# Mutating an antibody Fv against HAD hydrolase

The target, HAD hydrolase: MSEDSSDWVGVDFDSTLAYLDEWQGKFHLGKPIPAMVAFVRSLLEQGKEVRVMTARVCPDPDYTEEELEEIHRLIEDWTEEHIGTRLSATCMKDRYMIALFDDKAFHVTPNTGIVHIPEDE

The starting Fv, with heavy (HC) and light (LC) chains each numbered sequentially: VH: EVQLVQSGAEVKKPGASVKVSCKASGYTFTDYWMHWVRQAPGQGLEWIGGIEPKEIFIIYRRKFQGRVTMTADTSTSTVYMELSSLRSEDTAVYYCAREDKYSLDYWGQGTLVTVSS VL: DVQVTQSPSSLSASVGDRVTITCRSSQSHSSPSGSPYLSWYLHKPGKAPQLLIYETSNRASGVPDRFSGSGSGTDFTLTISSLQPEDFATYYCMQYFLIILTFGQGTKVEIK

In silico complex, binder last:
Amino acid sequence: MSEDSSDWVGVDFDSTLAYLDEWQGKFHLGKPIPAMVAFVRSLLEQGKEVRVMTARVCPDPDYTEEELEEIHRLIEDWTEEHIGTRLSATCMKDRYMIALFDDKAFHVTPNTGIVHIPEDE
Amino acid sequence: EVQLVQSGAEVKKPGASVKVSCKASGYTFTDYWMHWVRQAPGQGLEWIGGIEPKEIFIIYRRKFQGRVTMTADTSTSTVYMELSSLRSEDTAVYYCAREDKYSLDYWGQGTLVTVSS
Amino acid sequence: DVQVTQSPSSLSASVGDRVTITCRSSQSHSSPSGSPYLSWYLHKPGKAPQLLIYETSNRASGVPDRFSGSGSGTDFTLTISSLQPEDFATYYCMQYFLIILTFGQGTKVEIK
């Protein structure tokens, strides 16, 4: 077990932290969304560990190990450049993920089966 | 000296909207989050949402999602909260409050909004 | 949804009494870095709320020594060591977690 806290906050990349208009390949990362960058900086100031939670780093039969390593590095470099802190990327949540910010997520009220669907906008 | 000055009391009918303003002075407006909190008669304090005024990050309490809109005008150092589809349960004193050190250190004087037929 | 529960909901006390109010968060954490921040407020009718304590135990500027805060994890306490006439009010704790603010239901401190 790490001697530092292992609790972390997940933040999605495409359409959440970075703009995505059209897919331009696995090595192309969009420009930062200023409001989400500011929010992530606020989380870091609060002492939270933040990880980029993204399918981009998920193993894929069509990707080499070197390509996946490059995608990891590109995301880390992007976060260092635009957020000011180098953040790890992952495609897996574990038991230490305490929150997730994602444009495709719906909230479920714990232990109830009640799903909160956003209004039509 | 930090001051948050809110717009005056409002009386509205059910189904209408209300827009409350909060003008900040005495500090760098864009360096601090602003929150809105209300208190209905006989009730406790209830957080409505918050806005980061520089990059315009906004978060709403889920219960208000879809009825509340927060905006900020950096040229006038003013934050606005608009609540739509008003019901009698929305009768409350509405406060703006500045966030510092993960707490609400300065509060506006409050704006009474009364929703009645 | 995180819930924050204050205890008691009300109490009666005399000037000079020691008063203790507790606040409990329903949020669980694996470690201290996942913990929320907690603050305490005093609220009198017709006035804006006033910050008393931030980050569990730090007194806000101008707040008298008789106010102290403590706690960790999910359990937090506000103590007024010797109640003064101006301290009869409603007290709220507030949890700050990932910019989400949650108030306790309040504790009304009344004259005995």
């Amino acid at each position: 077990m790490s001697e530092d806290s292992s609790d972390w906050v997940g933040v999605d990349f495409d359409s959440t932290l970075a703009y995505l208009d059209e897919w331009q390949g696995k090595f192309h990362l969009g420009k930062p969304i200023p409001a989400m960058v500011a929010f992530v900086r606020s989380l870091l100031e609060q002492g939270k560990e933040v990880r980029v939670m993204t399918a981009r780093v998920c193993p894929d039969p069509d990707y080499t190990e070197e390509e996946l390593e490059e995608i990891h590095r590109l995301i880390e470099d992007w976060t260092e450049e635009h957020i000011g802190t180098r953040l790890s990327a992952t495609c897996m949540k574990d038991r230490y993920m305490i929150a997730l910010f994602d444009d495709k997520a719906f909230h479920v009220t714990p232990n109830t089966g009640i799903v909160h669907i956003p209004e039509d906008e | 000296e930090v001051q948050l000055v809110q717009s005056g009391a409002e009386v509205k009918k059910p189904g209408a909207s209300v827009k409350v303003s909060c003008k900040a002075s005495g500090y760098t407006f864009t360096d601090y989050w602003m929150h809105w909190v209300r208190q209905a008669p006989g009730q406790g304090l209830e957080w409505i949402g918050g806005i980061e005024p520089k990059e315009i990050f906004i978060i709403y309490r889920r219960k208000f999602q879809g009825r509340v809109t927060m905006t900020a005008d950096t040229s006038t150092s003013t934050v606005y909260m608009e609540l739509s589809s008003l019901r009698s349960e929305d009768t409350a004193v509405y406060y703006c409050a500045r966030e510092d050190k993960y707490s609400l250190d300065y509060w506006g004087q409050g704006t009474l909004v009364t929703v009645s037929s | 949804d995180v819930q924050v529960t204050q205890s008691p909901s009300s109490l009666s006390a005399s000037v000079g009494d020691r008063v203790t109010i507790t606040c409990r968060s329903s949020q669980s954490h694996s470690s201290p870095s996942g913990s929320p921040y907690l603050s305490w407020y005093l609220h009198k009718p017709g006035k804006a709320p006033q910050l008393l304590i931030y980050e569990t135990s730090n007194r806000a500027s101008g707040v008298p020594d008789r106010f102290s805060g403590s706690g960790s994890g999910t359990d937090f306490t506000l103590t007024i060591s010797s109640l003064q006439p101006e301290d009869f009010a409603t007290y709220y704790c507030m949890q700050y977690f990932l910019i989400i603010l949650t108030f306790g239901q309040g504790t009304k401190v009344e004259i005995k």

All structures and effects described here came from computed models and their interface scores, and none was measured in an experiment.

Variant 1. HC Tyr102Arg with LC Ser35Gly was inferior by the score to the starting design, which remained the parent. HC Tyr102 had rested against target Gln46 and hydrogen-bonded to the backbone of target Glu45, while the LC Ser35 backbone bonded to target Lys48. The variant could not be placed reliably on the target, so any cost of losing the ring is an inference.

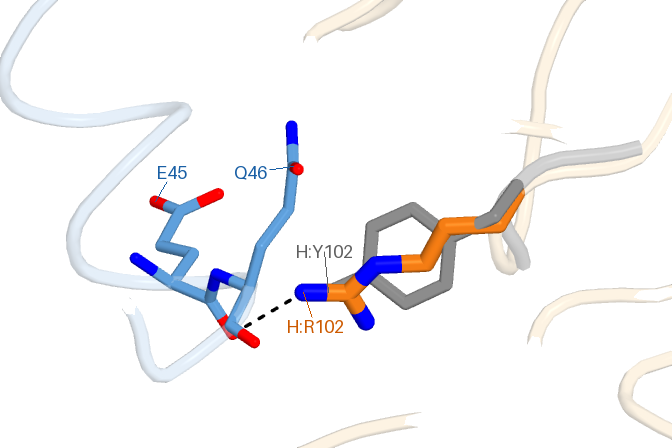
HC Tyr102Arg beside target Glu45 and Gln46, with the old side chain gray, the new one orange and target residues blue. Dashes in these pictures mark polar contacts in a single prediction; some don't hold up in repeat predictions, and the text doesn't count them.

Variant 2. Pairing HC Tyr102Asn with LC Gly34Asn also gave an inferior score. LC Gly34 had only grazed target Asp7, Lys48 and Ile98. Asparagine may have crowded that spot or been too short to replace the tyrosine, but no dependable complex emerged to show which.

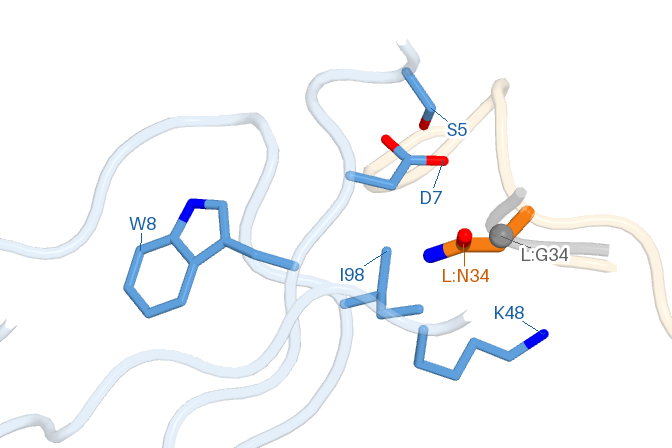
LC Gly34Asn overlaid on the parent's pose, near target Ser5, Asp7, Trp8, Lys48 and Ile98.

Variant 3. HC Phe57Tyr and LC Leu98Gln together scored as inferior. HC Phe57 had sat on target Ala35, Met36 and Phe39, and LC Leu98 among target Val9, Leu43, Lys48 and Phe101. Both mutations brought polar groups to largely hydrophobic patches, a plausible penalty, although the new arrangement was uncertain.

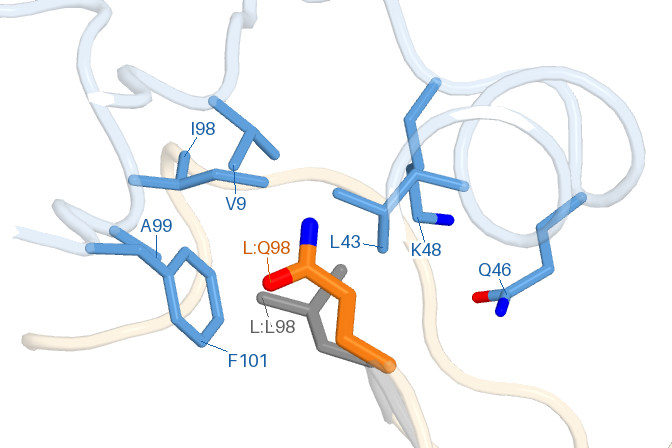
LC Leu98Gln on the parent's pose, with target residues including Val9, Leu43, Lys48 and Phe101.

Variant 4. On its own, LC Ser33Gly was inferior by the score. The serine had hydrogen-bonded through its backbone to target Lys48. Glycine keeps those backbone atoms, so a floppier loop is one possible explanation, with no trustworthy pose to check it against.

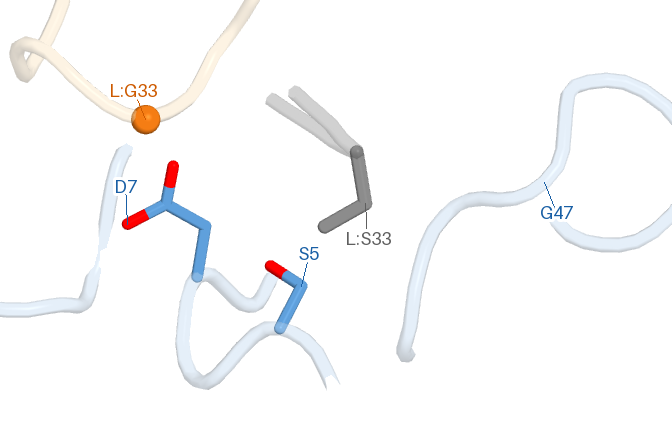
LC Ser33Gly on the parent's pose, near target Ser5, Asp7 and Gly47.

Variant 5. LC Phe97Ile likewise received an inferior score. The phenylalanine had leaned on target Ile98, and the isoleucine's contacts were unresolved. Since both are hydrophobic, the ring's reach or flat shape probably mattered.

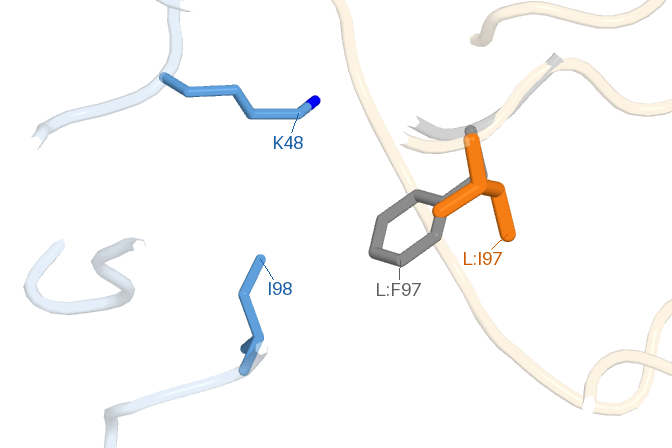
LC Phe97Ile on the parent's pose, beside target Lys48 and Ile98.

Variant 6. By the score, LC Ile99Gly was inferior to the parent. The isoleucine had touched target Phe39, and the variant found no clear placement. Removing the entire side chain may have left a gap or loosened the loop.

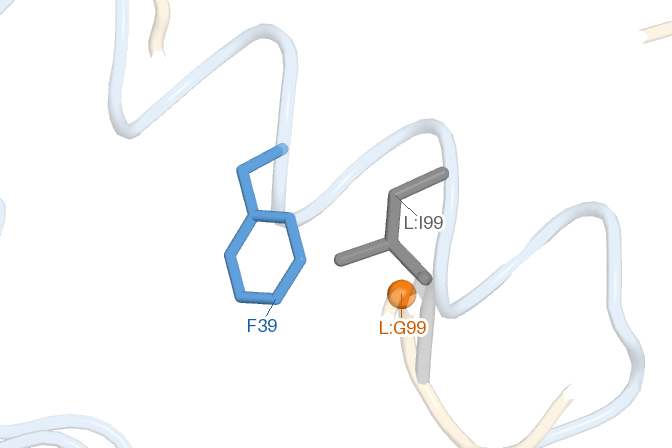
LC Ile99Gly on the parent's pose, next to target Phe39.

Variant 7. HC Ile56Leu plus LC Ser31Ile proved inferior in score. HC Ile56 had only brushed target Ala35, whereas LC Ser31 had hydrogen-bonded to target Asp7 through both backbone and side chain. Isoleucine lacks the hydroxyl for that side-chain bond, but the pose was uncertain and either mutation could have been responsible.

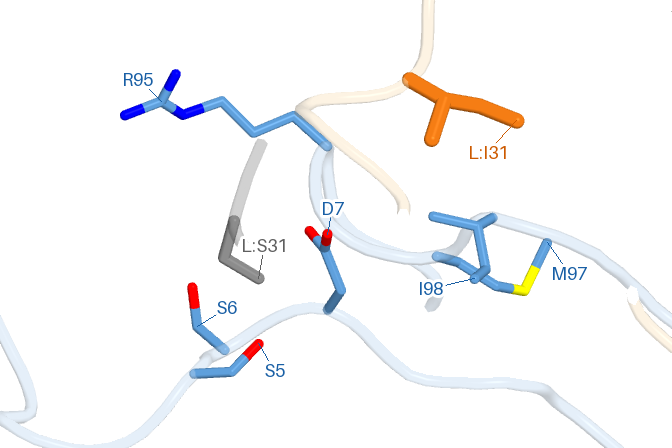
LC Ser31Ile on the parent's pose, with target residues including Asp7, Arg95 and Ile98.

Variant 8. The score for LC Gly34Tyr with LC Ile99Phe was inferior. One aromatic ring replaced a glycine lying close to target Asp7, Lys48 and Ile98, and the other replaced the isoleucine on target Phe39. The added bulk may not have fitted, though no reliable model showed a clash.

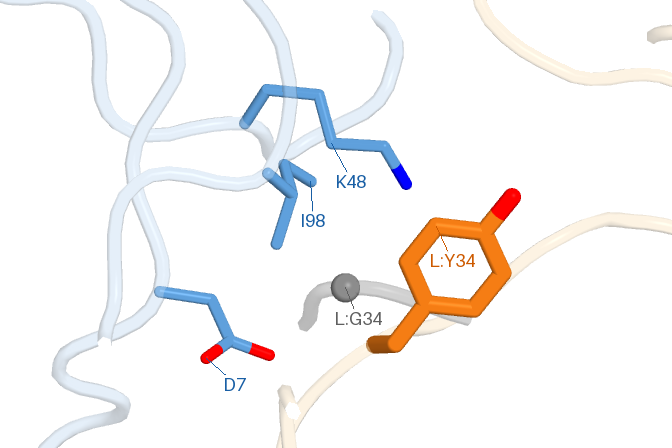
LC Gly34Tyr on the parent's pose, near target Asp7, Lys48 and Ile98.

Variant 9. HC Trp33Tyr with HC Pro53Leu was superior by the score and became the parent. The tryptophan had skimmed target Phe39, and the tyrosine skimmed target Ser42 instead. Neither residue at HC 53 held a steady target contact. The contacts did not explain the gain, although replacing proline may have relaxed the loop's backbone.

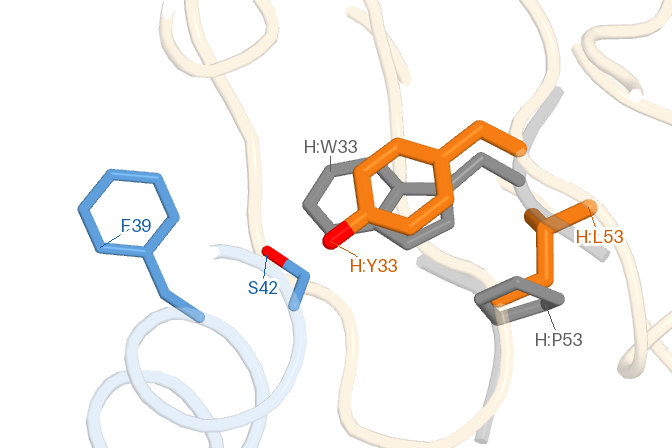
HC Trp33Tyr and HC Pro53Leu, with target Phe39 and Ser42.

Variant 10. LC Ser31His and LC Ser33Glu scored as far inferior to the new parent. Both serines had hydrogen-bonded to target Asp7, and the LC Ser33 backbone also to target Lys48. No convincing complex was predicted. Larger side chains may have disrupted this network, and glutamate could have been repelled by the aspartate.

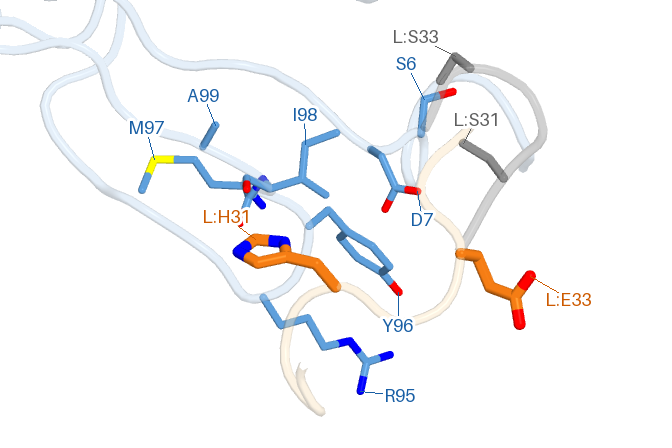
LC Ser31His and LC Ser33Glu on the parent's pose, with target residues including Asp7, Tyr96 and Ile98.

Variant 11. Combining HC Phe57Ile with LC Ser30Lys produced a far inferior score. The pair removed the ring on target Ala35, Met36 and Phe39, along with a serine that had bonded to target Asp7 and touched target Tyr96. Either loss could have mattered, and the new contacts could not be established.

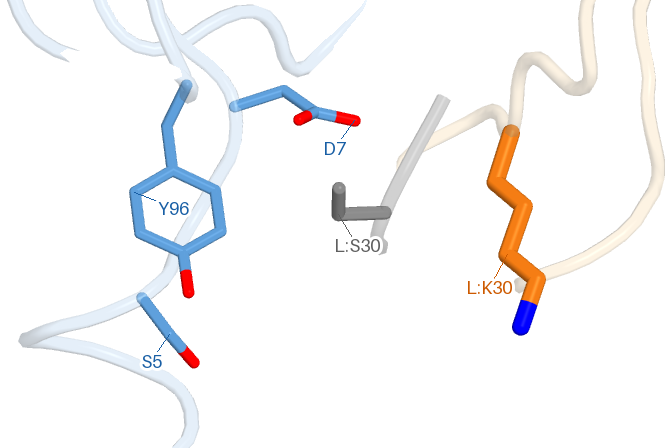
LC Ser30Lys on the parent's pose, near target Ser5, Asp7 and Tyr96.

Variant 12. HC Asp100Glu with LC Ile99Thr was far superior by the score, and both were carried forward. LC 99 traded packing on target Phe39 for a hydrogen bond to target Gln46, whose amide suits a hydroxyl partner. The Fv shifted, and LC Ser30 lost its contacts with target Asp7 and Tyr96. The new bond is a tempting explanation, but HC 100, which had no steady target contact before or after, may have contributed indirectly.

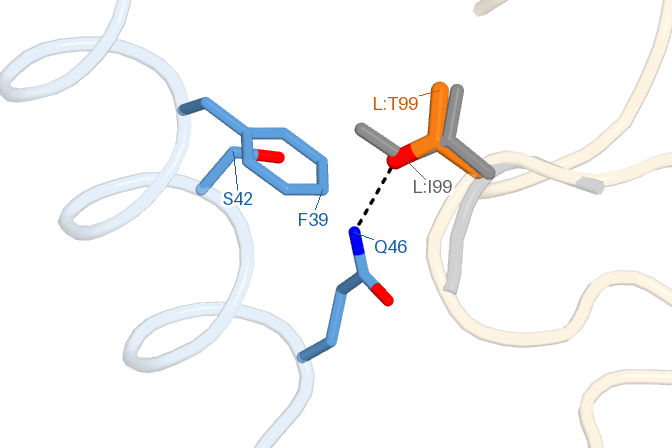
LC Ile99Thr with target Phe39, Ser42 and Gln46.

Variant 13. The reversion HC Tyr33Trp scored about level with the parent and was not kept. Both rings made only glancing contact with target Phe39 and Ser42. This suggested that HC Pro53Leu had supplied the gain in variant 9, although the pose had since changed.

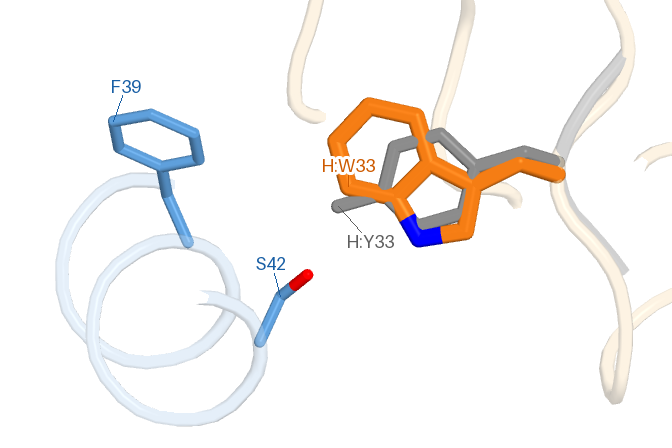
HC Tyr33Trp beside target Phe39 and Ser42.

Variant 14. LC Pro32Lys with LC Thr99His came out far inferior by the score. Histidine kept a hydrogen bond to target Gln46, added another to target Ser42 and lay against target Phe39, while LC 32 had no steady contact either way. As the pose shifted, HC Phe57 reached target Ala38, HC Ile59 met target Phe39 and LC Ser30 bonded to target Asp7, but LC Tyr96 left target Gln46. That lost packing, or the loss of proline's rigidity, may have outweighed the additions.

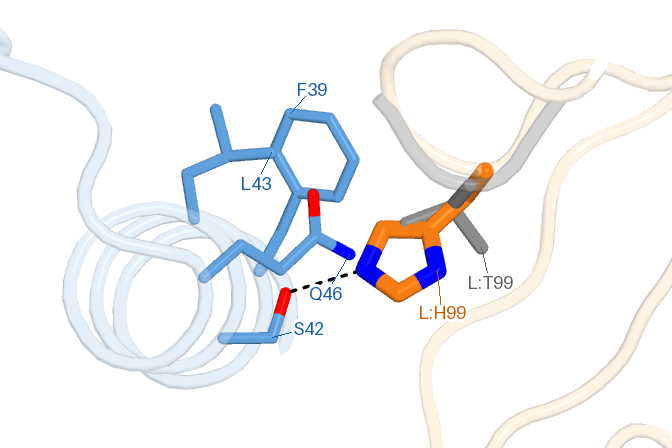
LC Thr99His among target Phe39, Ser42, Leu43 and Gln46.

Variant 15. HC Tyr102Trp plus LC Leu98Asp was also far inferior in score. The tyrosine had engaged target Glu45 and Gln46. The leucine had nestled against target Val9, Leu43 and Lys48, with its backbone bonded to target Gln46. Burying a charge there would probably be costly, but the pose was unresolved and the larger ring may have shared the blame.

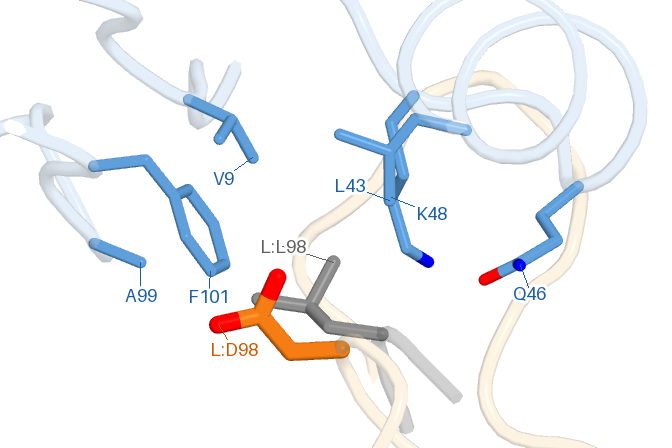
LC Leu98Asp on the parent's pose, with target residues including Val9, Leu43, Gln46 and Lys48.

Variant 16. HC Ile56Gly alone earned a superior score and joined the parent. Both residues made only marginal contact with target Ala35, so the contacts offered no explanation. Glycine may have eased the turn that presents HC Glu55 and Phe57 to the target helix.

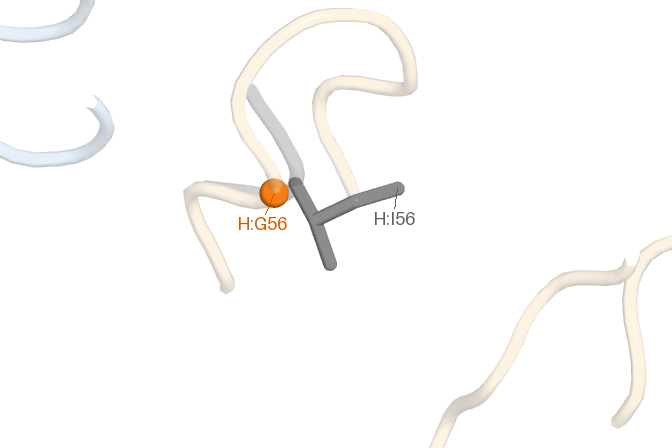
HC Ile56Gly, with no target residue close enough to be drawn.

Variant 17. With HC Phe57Tyr and LC Pro32Leu, the score was far inferior. The phenylalanine had still covered target Ala35, Met36 and Phe39, and in this parent the proline had rested on target Gln46 and Gly47. A hydroxyl on the hydrophobic patch or a reshaped LC loop could explain the drop, but the variant had no reliable pose.

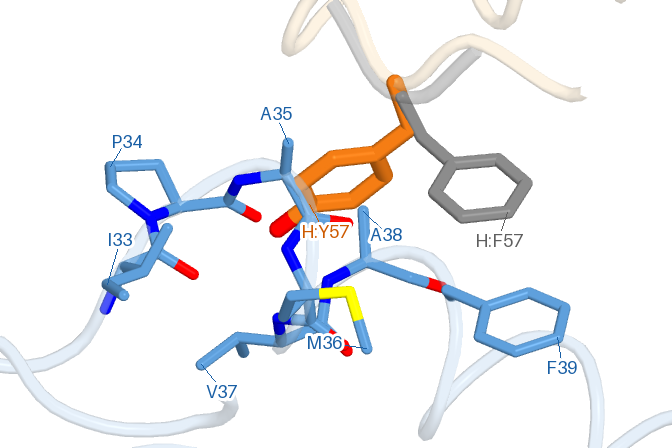
HC Phe57Tyr on the parent's pose, along target Ile33 through Phe39.

The best design was variant 16, which carried HC Trp33Tyr, Pro53Leu, Ile56Gly and Asp100Glu together with LC Ile99Thr. It was far superior to the start by the score, and its interface was predicted with confidence.

Its sequence: VH: EVQLVQSGAEVKKPGASVKVSCKASGYTFTDYYMHWVRQAPGQGLEWIGGIELKEGFIIYRRKFQGRVTMTADTSTSTVYMELSSLRSEDTAVYYCAREEKYSLDYWGQGTLVTVSS VL: DVQVTQSPSSLSASVGDRVTITCRSSQSHSSPSGSPYLSWYLHKPGKAPQLLIYETSNRASGVPDRFSGSGSGTDFTLTISSLQPEDFATYYCMQYFLTILTFGQGTKVEIK

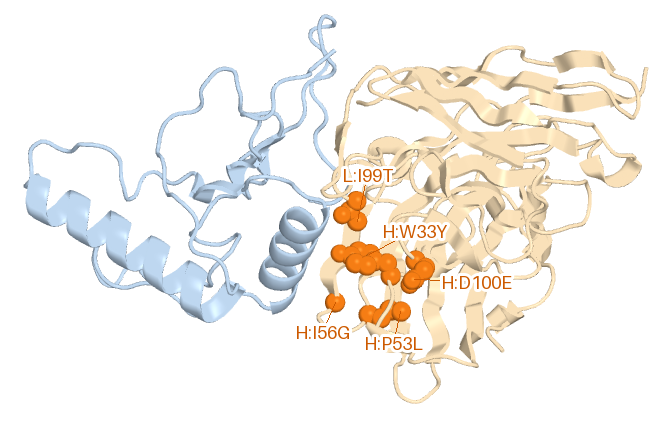
The final complex, with the target pale blue, the binder pale orange and side chains that differ from the start as orange spheres.

The predictions favored a binder that surrounds target Gln46. In the final model, HC Tyr102 and LC Pro32, Tyr37 and Tyr96 packed around it, while LC Tyr37, LC Thr99 and the LC Leu98 backbone supplied hydrogen bonds. Hydrophobic side chains flanked this center: phenylalanine at HC 57 on target Ala35, Met36 and Phe39, leucine at LC 98 on target Val9, Leu43 and Lys48, and phenylalanine at LC 97 on target Ile98. Further contacts joined HC Glu55 to target Pro34 and Ala38, HC Arg62 to target His107 and His116, and the LC Ser30 backbone to target Lys48.

The scores also favored glycine at HC 56 and, as part of a pair, a small hydroxyl-bearing side chain at LC 99. They argued directly against glycine at LC 33 or 99 and isoleucine at LC 97. Less certainly, because those mutations came in pairs, they argued against polar or charged residues at LC 98, bulkier residues across LC 30 to 34, and replacing HC Phe57 or Tyr102.